# Fitting a helical minibinder to a YCII-related protein

The starting design was an 85-residue minibinder that laid its first helix against the target, a YCII-related domain-containing protein, with a little support from its second helix. Every structure and binding effect we will discuss was computed, not measured.

Target sequence: MYIISLTYNAPLDEVENLLERHVTWLKRGYEQGVFVASGRKNPRTGGVILAKSVGREELDDFLKQDPFQAVANYEVIDFQPSMTVDAFAALSRI

Starting design: SVVDLKFALVYANEAIDLNEAARENALEEMQEVKRKGGPGARQKYQRLKRHVQSYLRRRKELKKRVAQLEKELPIEEAREAANSN

Backbone model:
Amino acid sequence: MYIISLTYNAPLDEVENLLERHVTWLKRGYEQGVFVASGRKNPRTGGVILAKSVGREELDDFLKQDPFQAVANYEVIDFQPSMTVDAFAALSRI
Amino acid sequence: SVVDLKFALVYANEAIDLNEAARENALEEMQEVKRKGGPGARQKYQRLKRHVQSYLRRRKELKKRVAQLEKELPIEEAREAANSN
């Protein structure tokens, strides 16, 4: 799976101006079956997206479409869970 | 749809959070401008104060939208559940 960390690099009012388009893009990621979870960081420095292992090039091409490219830096971690509780065993298979 | 309402809630809640953080930053800057003083400090303080008032109005709008969406979501969930049977 991929862990995608977004860190804001612009004033929060500029981030808010792009937020609706970002959420529209995010919805496409869920509809395509690529994204499995997403949310805000605490403290409010950015967000995190969890994605299926769809190939790094495909992921990067989709990330480039995110309007938040103008206001955030992205870090992508290729993560393979080796241990999970039974309720989250599917995390090792995405 | 349920999915559309869920994403509208995601947007509205994240917009409230960003608005609150921007307001907190403006309030902190207002205190620094007041403490530091100097040429143009009064004008900068008043500009920041207007931004804070604008953030508060936006927050009220977003809170009303969240309340409406929270009322609509369970109704739409029941409608989609009934249509699946």

Let's walk along that first helix. Binder Asp4 formed a salt bridge with target Lys27, and binder Phe7, Tyr11, Glu14 and Leu18 lay along a mostly helical surface that included target Leu19, Val23 and Tyr30. Binder Asp17 paired with target Arg40, on a strand, and Arg44, in a loop, and that second arginine also met binder Ala21 and Glu24. From the second helix, binder Arg58 reached across to target Glu16.

Each trial began from the best design so far, which we will call the incumbent.

## Trial 1: S54R

Binder Ser54, on the second helix, had no steady contact with the target. With S54R the ranking was essentially unchanged, and the starting design stayed. Arginine found no lasting partner either.

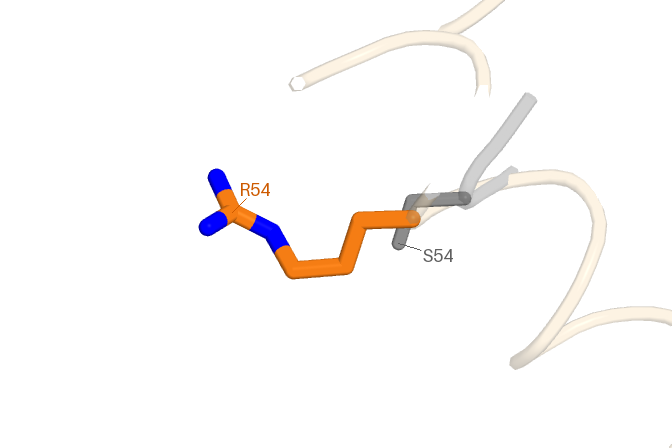
S54R, with the old side chain gray and the new one orange; target residues, blue in close-ups, are too distant to appear. Each close-up shows one of several predicted models, with close polar atoms joined by dashes; a bond that most other predictions lack is treated as absent in the text.

## Trial 2: K6Y

K6Y replaced a first-helix lysine that had no lasting target contact. The variant was about level by the score and was not kept. Tyrosine also stayed out of the interface, which probably explains the indifference.

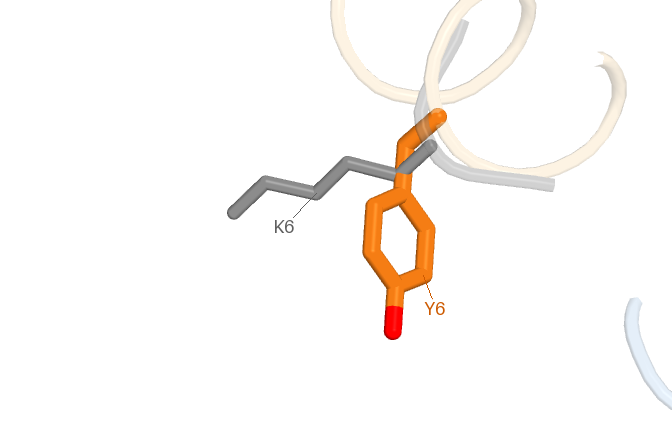
K6Y, with no target residue near enough to draw.

## Trial 3: E14R, L18M and R58W

Three interface residues changed together. Binder Glu14 had touched target Leu19, binder Leu18 had nestled among target Tyr8, Val15, Glu16 and Leu19, and binder Arg58 had paired with that same Glu16. The combination ranked far worse and was dropped. It could not be placed reliably on the target, so contacts cannot tell us which mutation mattered.

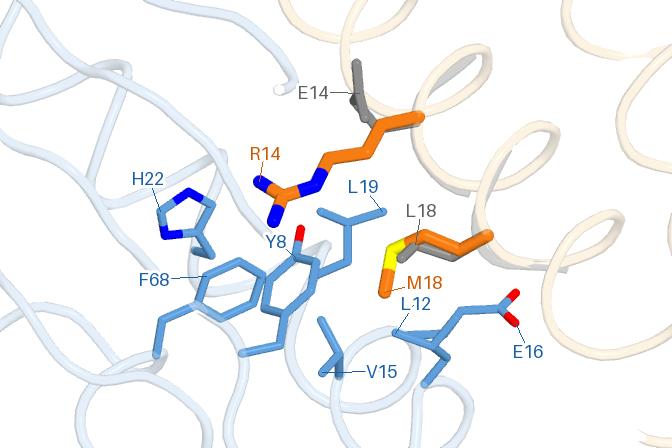
L18M and E14R, laid onto the incumbent's pose near target Tyr8, Val15, Glu16 and Leu19.

## Trial 4: F7W and E61Q

Binder Phe7 had rested against target Val23, Lys27 and Tyr30, while Glu61, on the binder's second helix, had no steady partner. The pair was predicted to strengthen binding and became the incumbent.

Trp7 kept those contacts and added target Leu26, and binder Glu14 gained a salt bridge to target Arg40. The larger ring plausibly covered more nonpolar surface, though its effect was not separated from that of E61Q.

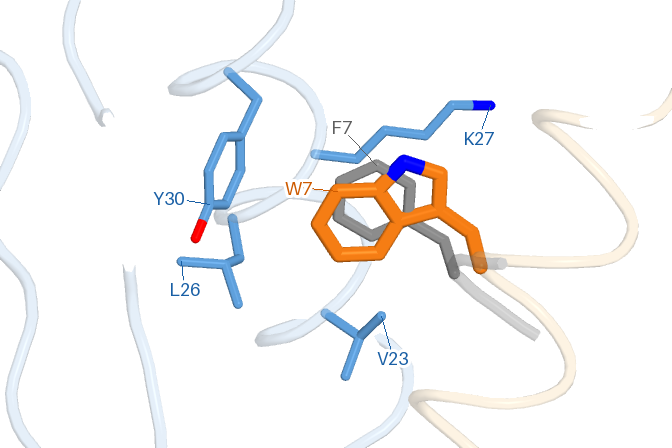
F7W beside target Val23, Leu26, Lys27 and Tyr30.

## Trial 5: E20L

E20L removed a charge from the first helix, where binder Glu20 had made no persistent target contact. It ranked better and was carried forward. Leucine made no steady contact either, but binder Tyr55 now leaned on target Asp13 and hydrogen-bonded to it. The benefit may have been indirect, perhaps through leucine's preference for helices.

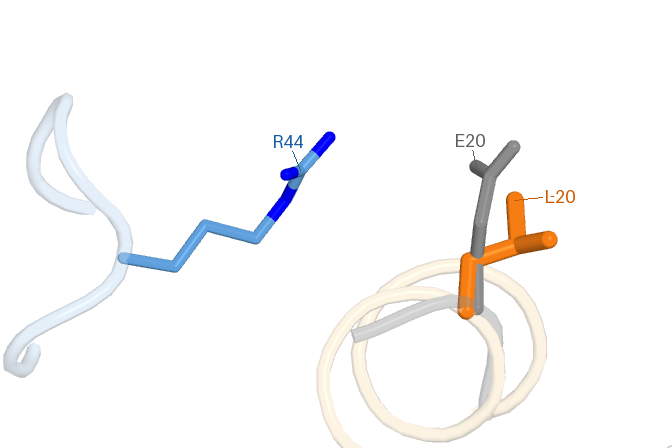
E20L near target Arg44.

## Trial 6: Y11K, A15Q and A22E

Binder Tyr11 had lain across target Leu19, Glu20 and Val23. Binder Ala15 had touched target Glu16, and binder Ala22 had grazed target Leu12 and Asp13. Together the mutations were predicted to destabilize the complex greatly, and the incumbent stood.

No dependable binding arrangement emerged. Losing an aromatic ring, crowding a small position or bringing an acid near target Asp13 could each have contributed.

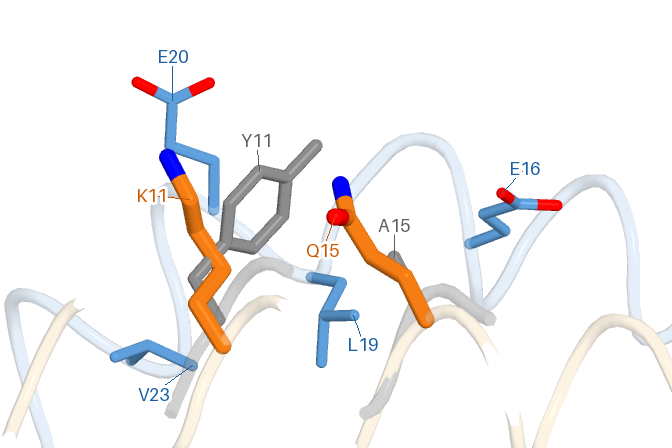
Y11K and A15Q with target Glu16, Leu19, Glu20 and Val23.

## Trial 7: W7H and D17E

Binder Trp7 had covered the patch from target Val23 to Tyr30, and binder Asp17 had bridged target Arg40 and Arg44. This variant was far inferior by the score and was discarded.

His7 held no steady contact, Glu17 kept only target Arg44, and other contacts shifted along the helix. Both sites apparently suffered, but we cannot divide the cost between them.

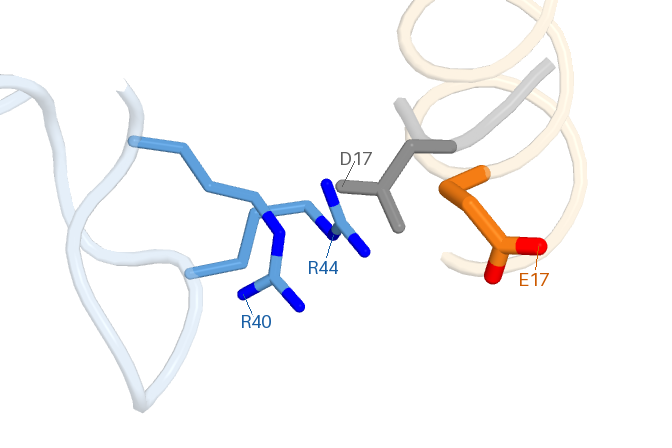
D17E with target Arg40 and Arg44.

## Trial 8: D17Y and N25Y

Tyrosines replaced binder Asp17, the partner of both target arginines, and binder Asn25, which had only brushed target Leu12. The result ranked worse and was set aside.

Tyr17 still touched both arginines but could form no salt bridges, Tyr25 settled against target Leu12, and binder Tyr55 let go of target Asp13. The added packing seemingly did not repay the lost polar interactions.

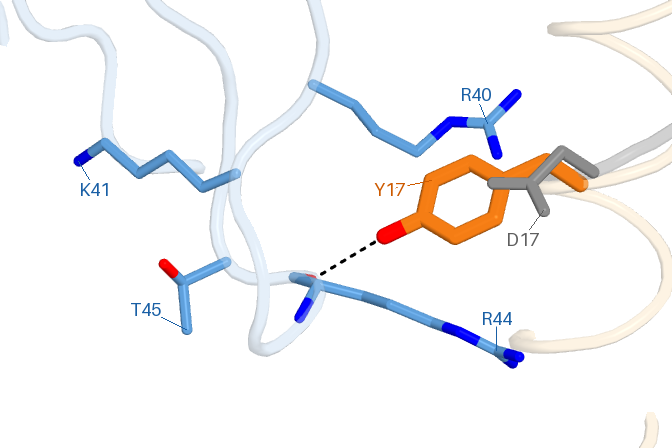
D17Y among target Arg40, Lys41, Arg44 and Thr45.

## Trial 9: E14L, V52A and R59I

Binder Glu14 had touched target Leu19 and paired with target Arg40. Val52 and Arg59, on the binder's second helix, had no steady target contacts. The trio was predicted to stabilize the complex, giving a new incumbent.

Leu14 stayed against target Leu19, giving up the salt bridge. Binder Asn19 gained a hydrogen bond to target Glu16, and binder Leu20 reached target Arg44. Meanwhile, binder Asp4 lost its salt bridge, and binder Tyr55 kept only its hydrogen bond. Leucine against leucine is a sensible hydrophobic match, but the credit belongs to the set.

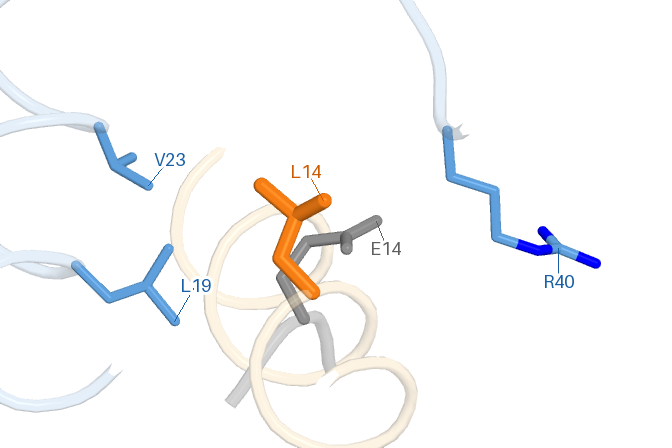
E14L with target Leu19, Val23 and Arg40.

## Trial 10: A21I

Binder Ala21 had only skimmed target Leu12 and Arg44. Enlarging it with A21I was predicted to weaken binding sharply, so alanine stayed.

Ile21 pressed against target Tyr8, Leu12 and Arg44, yet binder Asp17, Leu18 and Ala22 lost their packing against target Arg40, Leu19 and Leu12, respectively. The branched side chain probably wedged the helix out of position. A residue can gain contacts at its neighbors' expense.

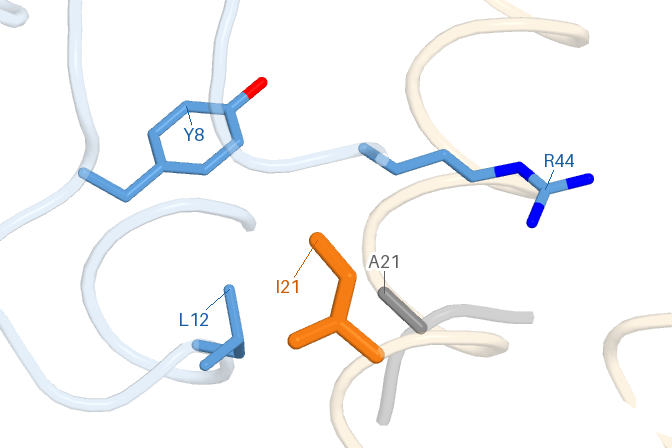
A21I with target Tyr8, Leu12 and Arg44.

## Trial 11: W7L and A22I

Binder Trp7 had spanned target Val23, Leu26, Lys27 and Tyr30, and binder Ala22 had sat against target Leu12. The variant ranked far worse and went no further.

Leu7 missed target Leu26 and Tyr30, while Ile22 added target Asp13. Among other shifts, binder Asn19 lost its hydrogen bond. Reduced coverage at position 7 is a likely cause, although bulk at 22 may have contributed.

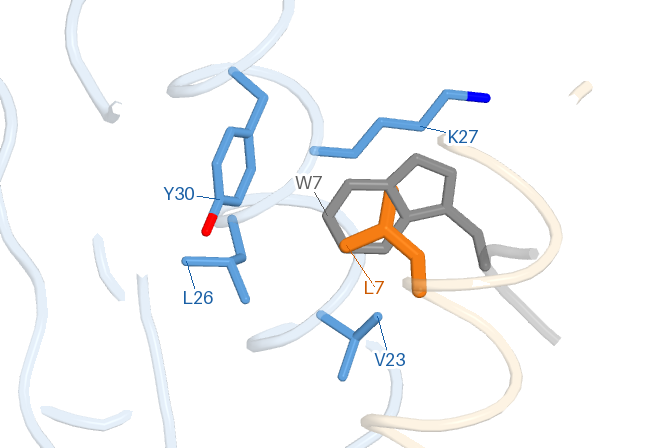
W7L beside target Val23, Leu26, Lys27 and Tyr30.

## Trial 12: V3E

V3E placed an acid where binder Val3 had lightly touched target Lys27. Predicted binding hardly moved, and the incumbent remained. Glu3 formed a salt bridge with that lysine but also sat near target Glu31, so attraction and repulsion may have cancelled.

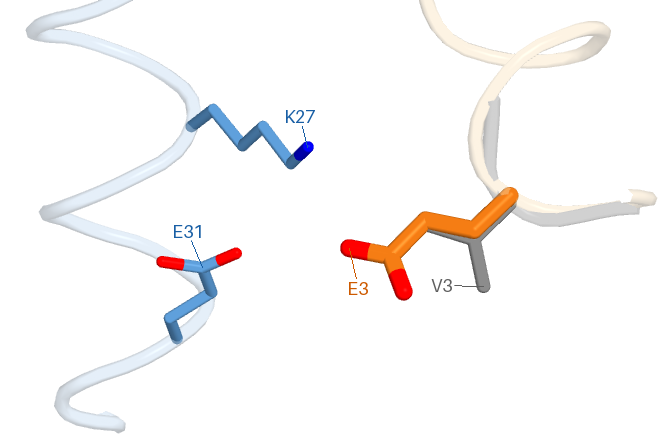
V3E with target Lys27 and Glu31.

## Trial 13: L20M, A21I and R58Y

Binder Leu20 had rested on target Arg44, binder Ala21 had grazed target Leu12 and Arg44, and binder Arg58 had paired with target Glu16. By the score this combination was far inferior, and it was dropped.

Met20 kept its contact and Ile21 pressed on both target neighbors, but Tyr58 scarcely reached Glu16. Binder Tyr11, Ala22 and Tyr55 also lost contacts. Given its effect alone, A21I could have been enough to explain this.

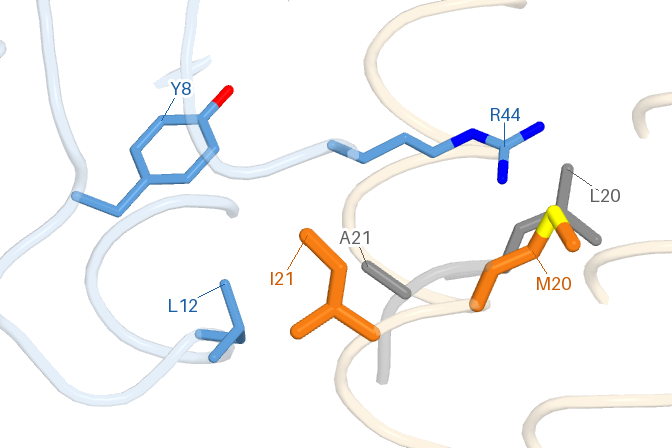
A21I and L20M near target Tyr8, Leu12 and Arg44.

## Trial 14: D4L, L20I and R58K

Binder Asp4 by now only brushed target Lys27, while binder Leu20 and Arg58 engaged target Arg44 and Glu16, respectively. The variant ranked about level with the incumbent, which stayed.

Leu4 had no steady contact, Ile20 preserved the packing, and Lys58 preserved the salt bridge. Keeping the same chemistry at 20 and 58 apparently sufficed.

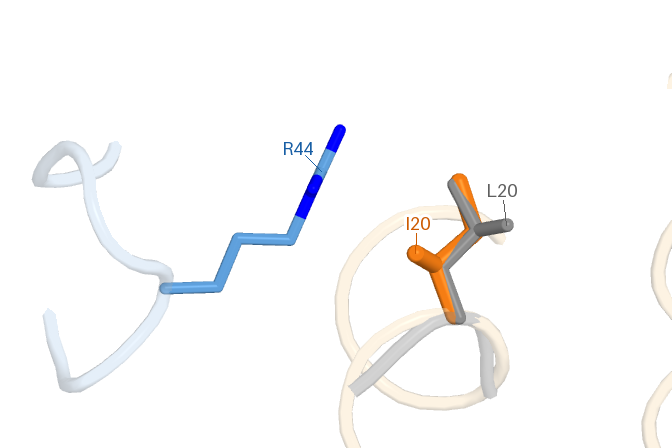
L20I beside target Arg44.

## Trial 15: W7V, L20E and A21V

These mutations replaced binder Trp7 on its helical patch, binder Leu20 against target Arg44, and binder Ala21 at the edge of target Leu12 and Arg44. They were predicted to destabilize the complex severely and were not kept.

Val7 touched only target Lys27. Binder Glu20 gained a salt bridge to target Arg44 and Val21 met target Leu12, while binder Leu18, Ala22 and Tyr55 lost contacts. Shrinking position 7 and enlarging 21 probably outweighed any gain from charge pairing.

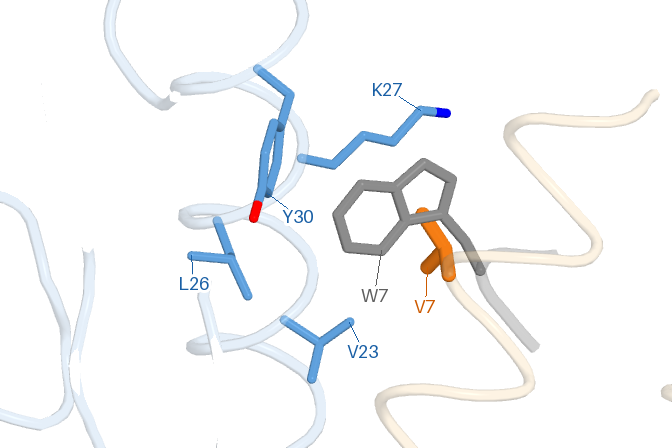
W7V with target Val23, Leu26, Lys27 and Tyr30.

## Trial 16: D17Q

D17Q substituted a longer, neutral amide for the binder aspartate that bridged target Arg40 and Arg44. It ranked far worse, and aspartate stayed. This single mutation left the binder without a reliable placement, suggesting that a negative charge between those arginines helped to anchor it.

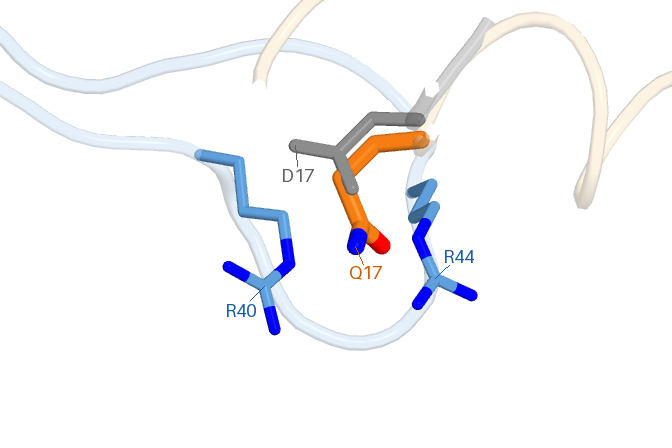
D17Q, laid onto the incumbent's pose beside target Arg40 and Arg44.

## Trial 17: W7V

Here W7V came alone, replacing the binder ring that covered target Val23, Leu26, Lys27 and Tyr30. It was predicted to weaken binding greatly, and the incumbent held. Only the contact with target Lys27 survived. Valine is hydrophobic, but it was presumably too small to span the patch.

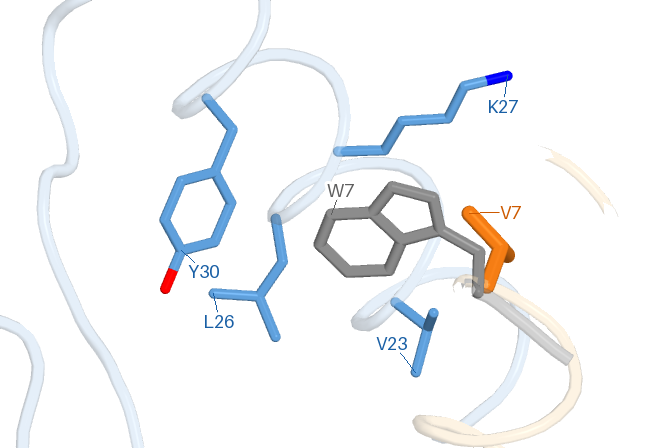
The single mutation W7V beside target Val23, Leu26, Lys27 and Tyr30.

## Trial 18: W7E and E24W

Binder Trp7, on that same patch, became an acid, and binder Glu24, which had paired with target Arg44, became tryptophan. The exchange ranked far worse and was discarded. No trustworthy pose remained, plausibly because both a broad nonpolar contact and a salt bridge had been removed.

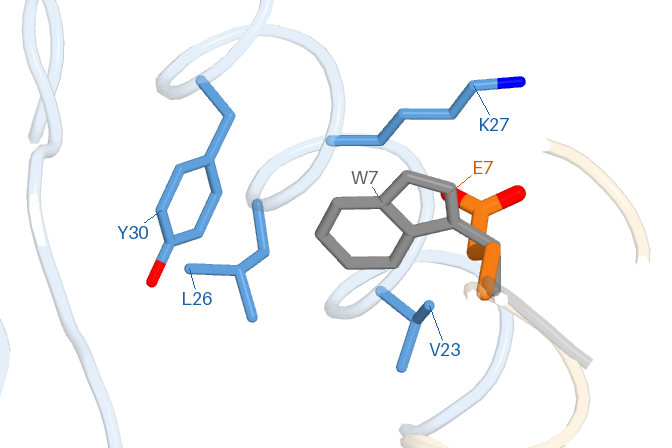
W7E, laid onto the incumbent's pose near target Val23, Leu26, Lys27 and Tyr30.

## The final design: F7W, E14L, E20L, V52A, R59I and E61Q

The best design overall came from trial 9 and included the mutations of trials 4 and 5. It ranked far better than the start, and its interface was predicted with confidence.

Final design: SVVDLKWALVYANLAIDLNLAARENALEEMQEVKRKGGPGARQKYQRLKRHAQSYLRRIKQLKKRVAQLEKELPIEEAREAANSN

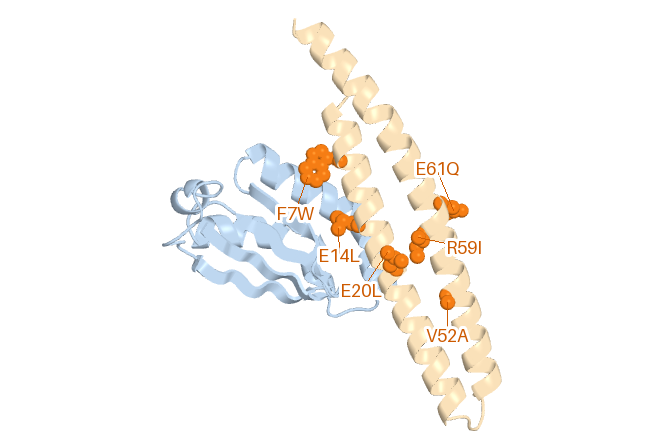
The whole final complex, with the target pale blue, the binder pale orange and side chains that differ from the start as orange spheres.

## What this target wants from a binder

The predictions favor a helix with two anchors. One is a large aromatic at binder position 7, with tryptophan covering target Val23, Leu26, Lys27 and Tyr30. The other is aspartate at binder position 17, pairing with target Arg40 and Arg44. Alongside them, binder Tyr11, Leu14 and Leu18 formed a largely nonpolar strip around target Leu19, though none was tested alone.

In the favored model, polar contacts lined that strip: binder Glu24 with target Arg44, binder Asn19 and Arg58 with target Glu16, and binder Tyr55 with target Asp13. Leucine was preferred to glutamate at binder position 20, and isoleucine there and lysine at 58 appeared acceptable.

The predictions argue against shrinking binder position 7, neutralizing 17, or putting a bulky branched residue in place of Ala21. They favor keeping that last position small, probably so that the rest of the helix can stay seated.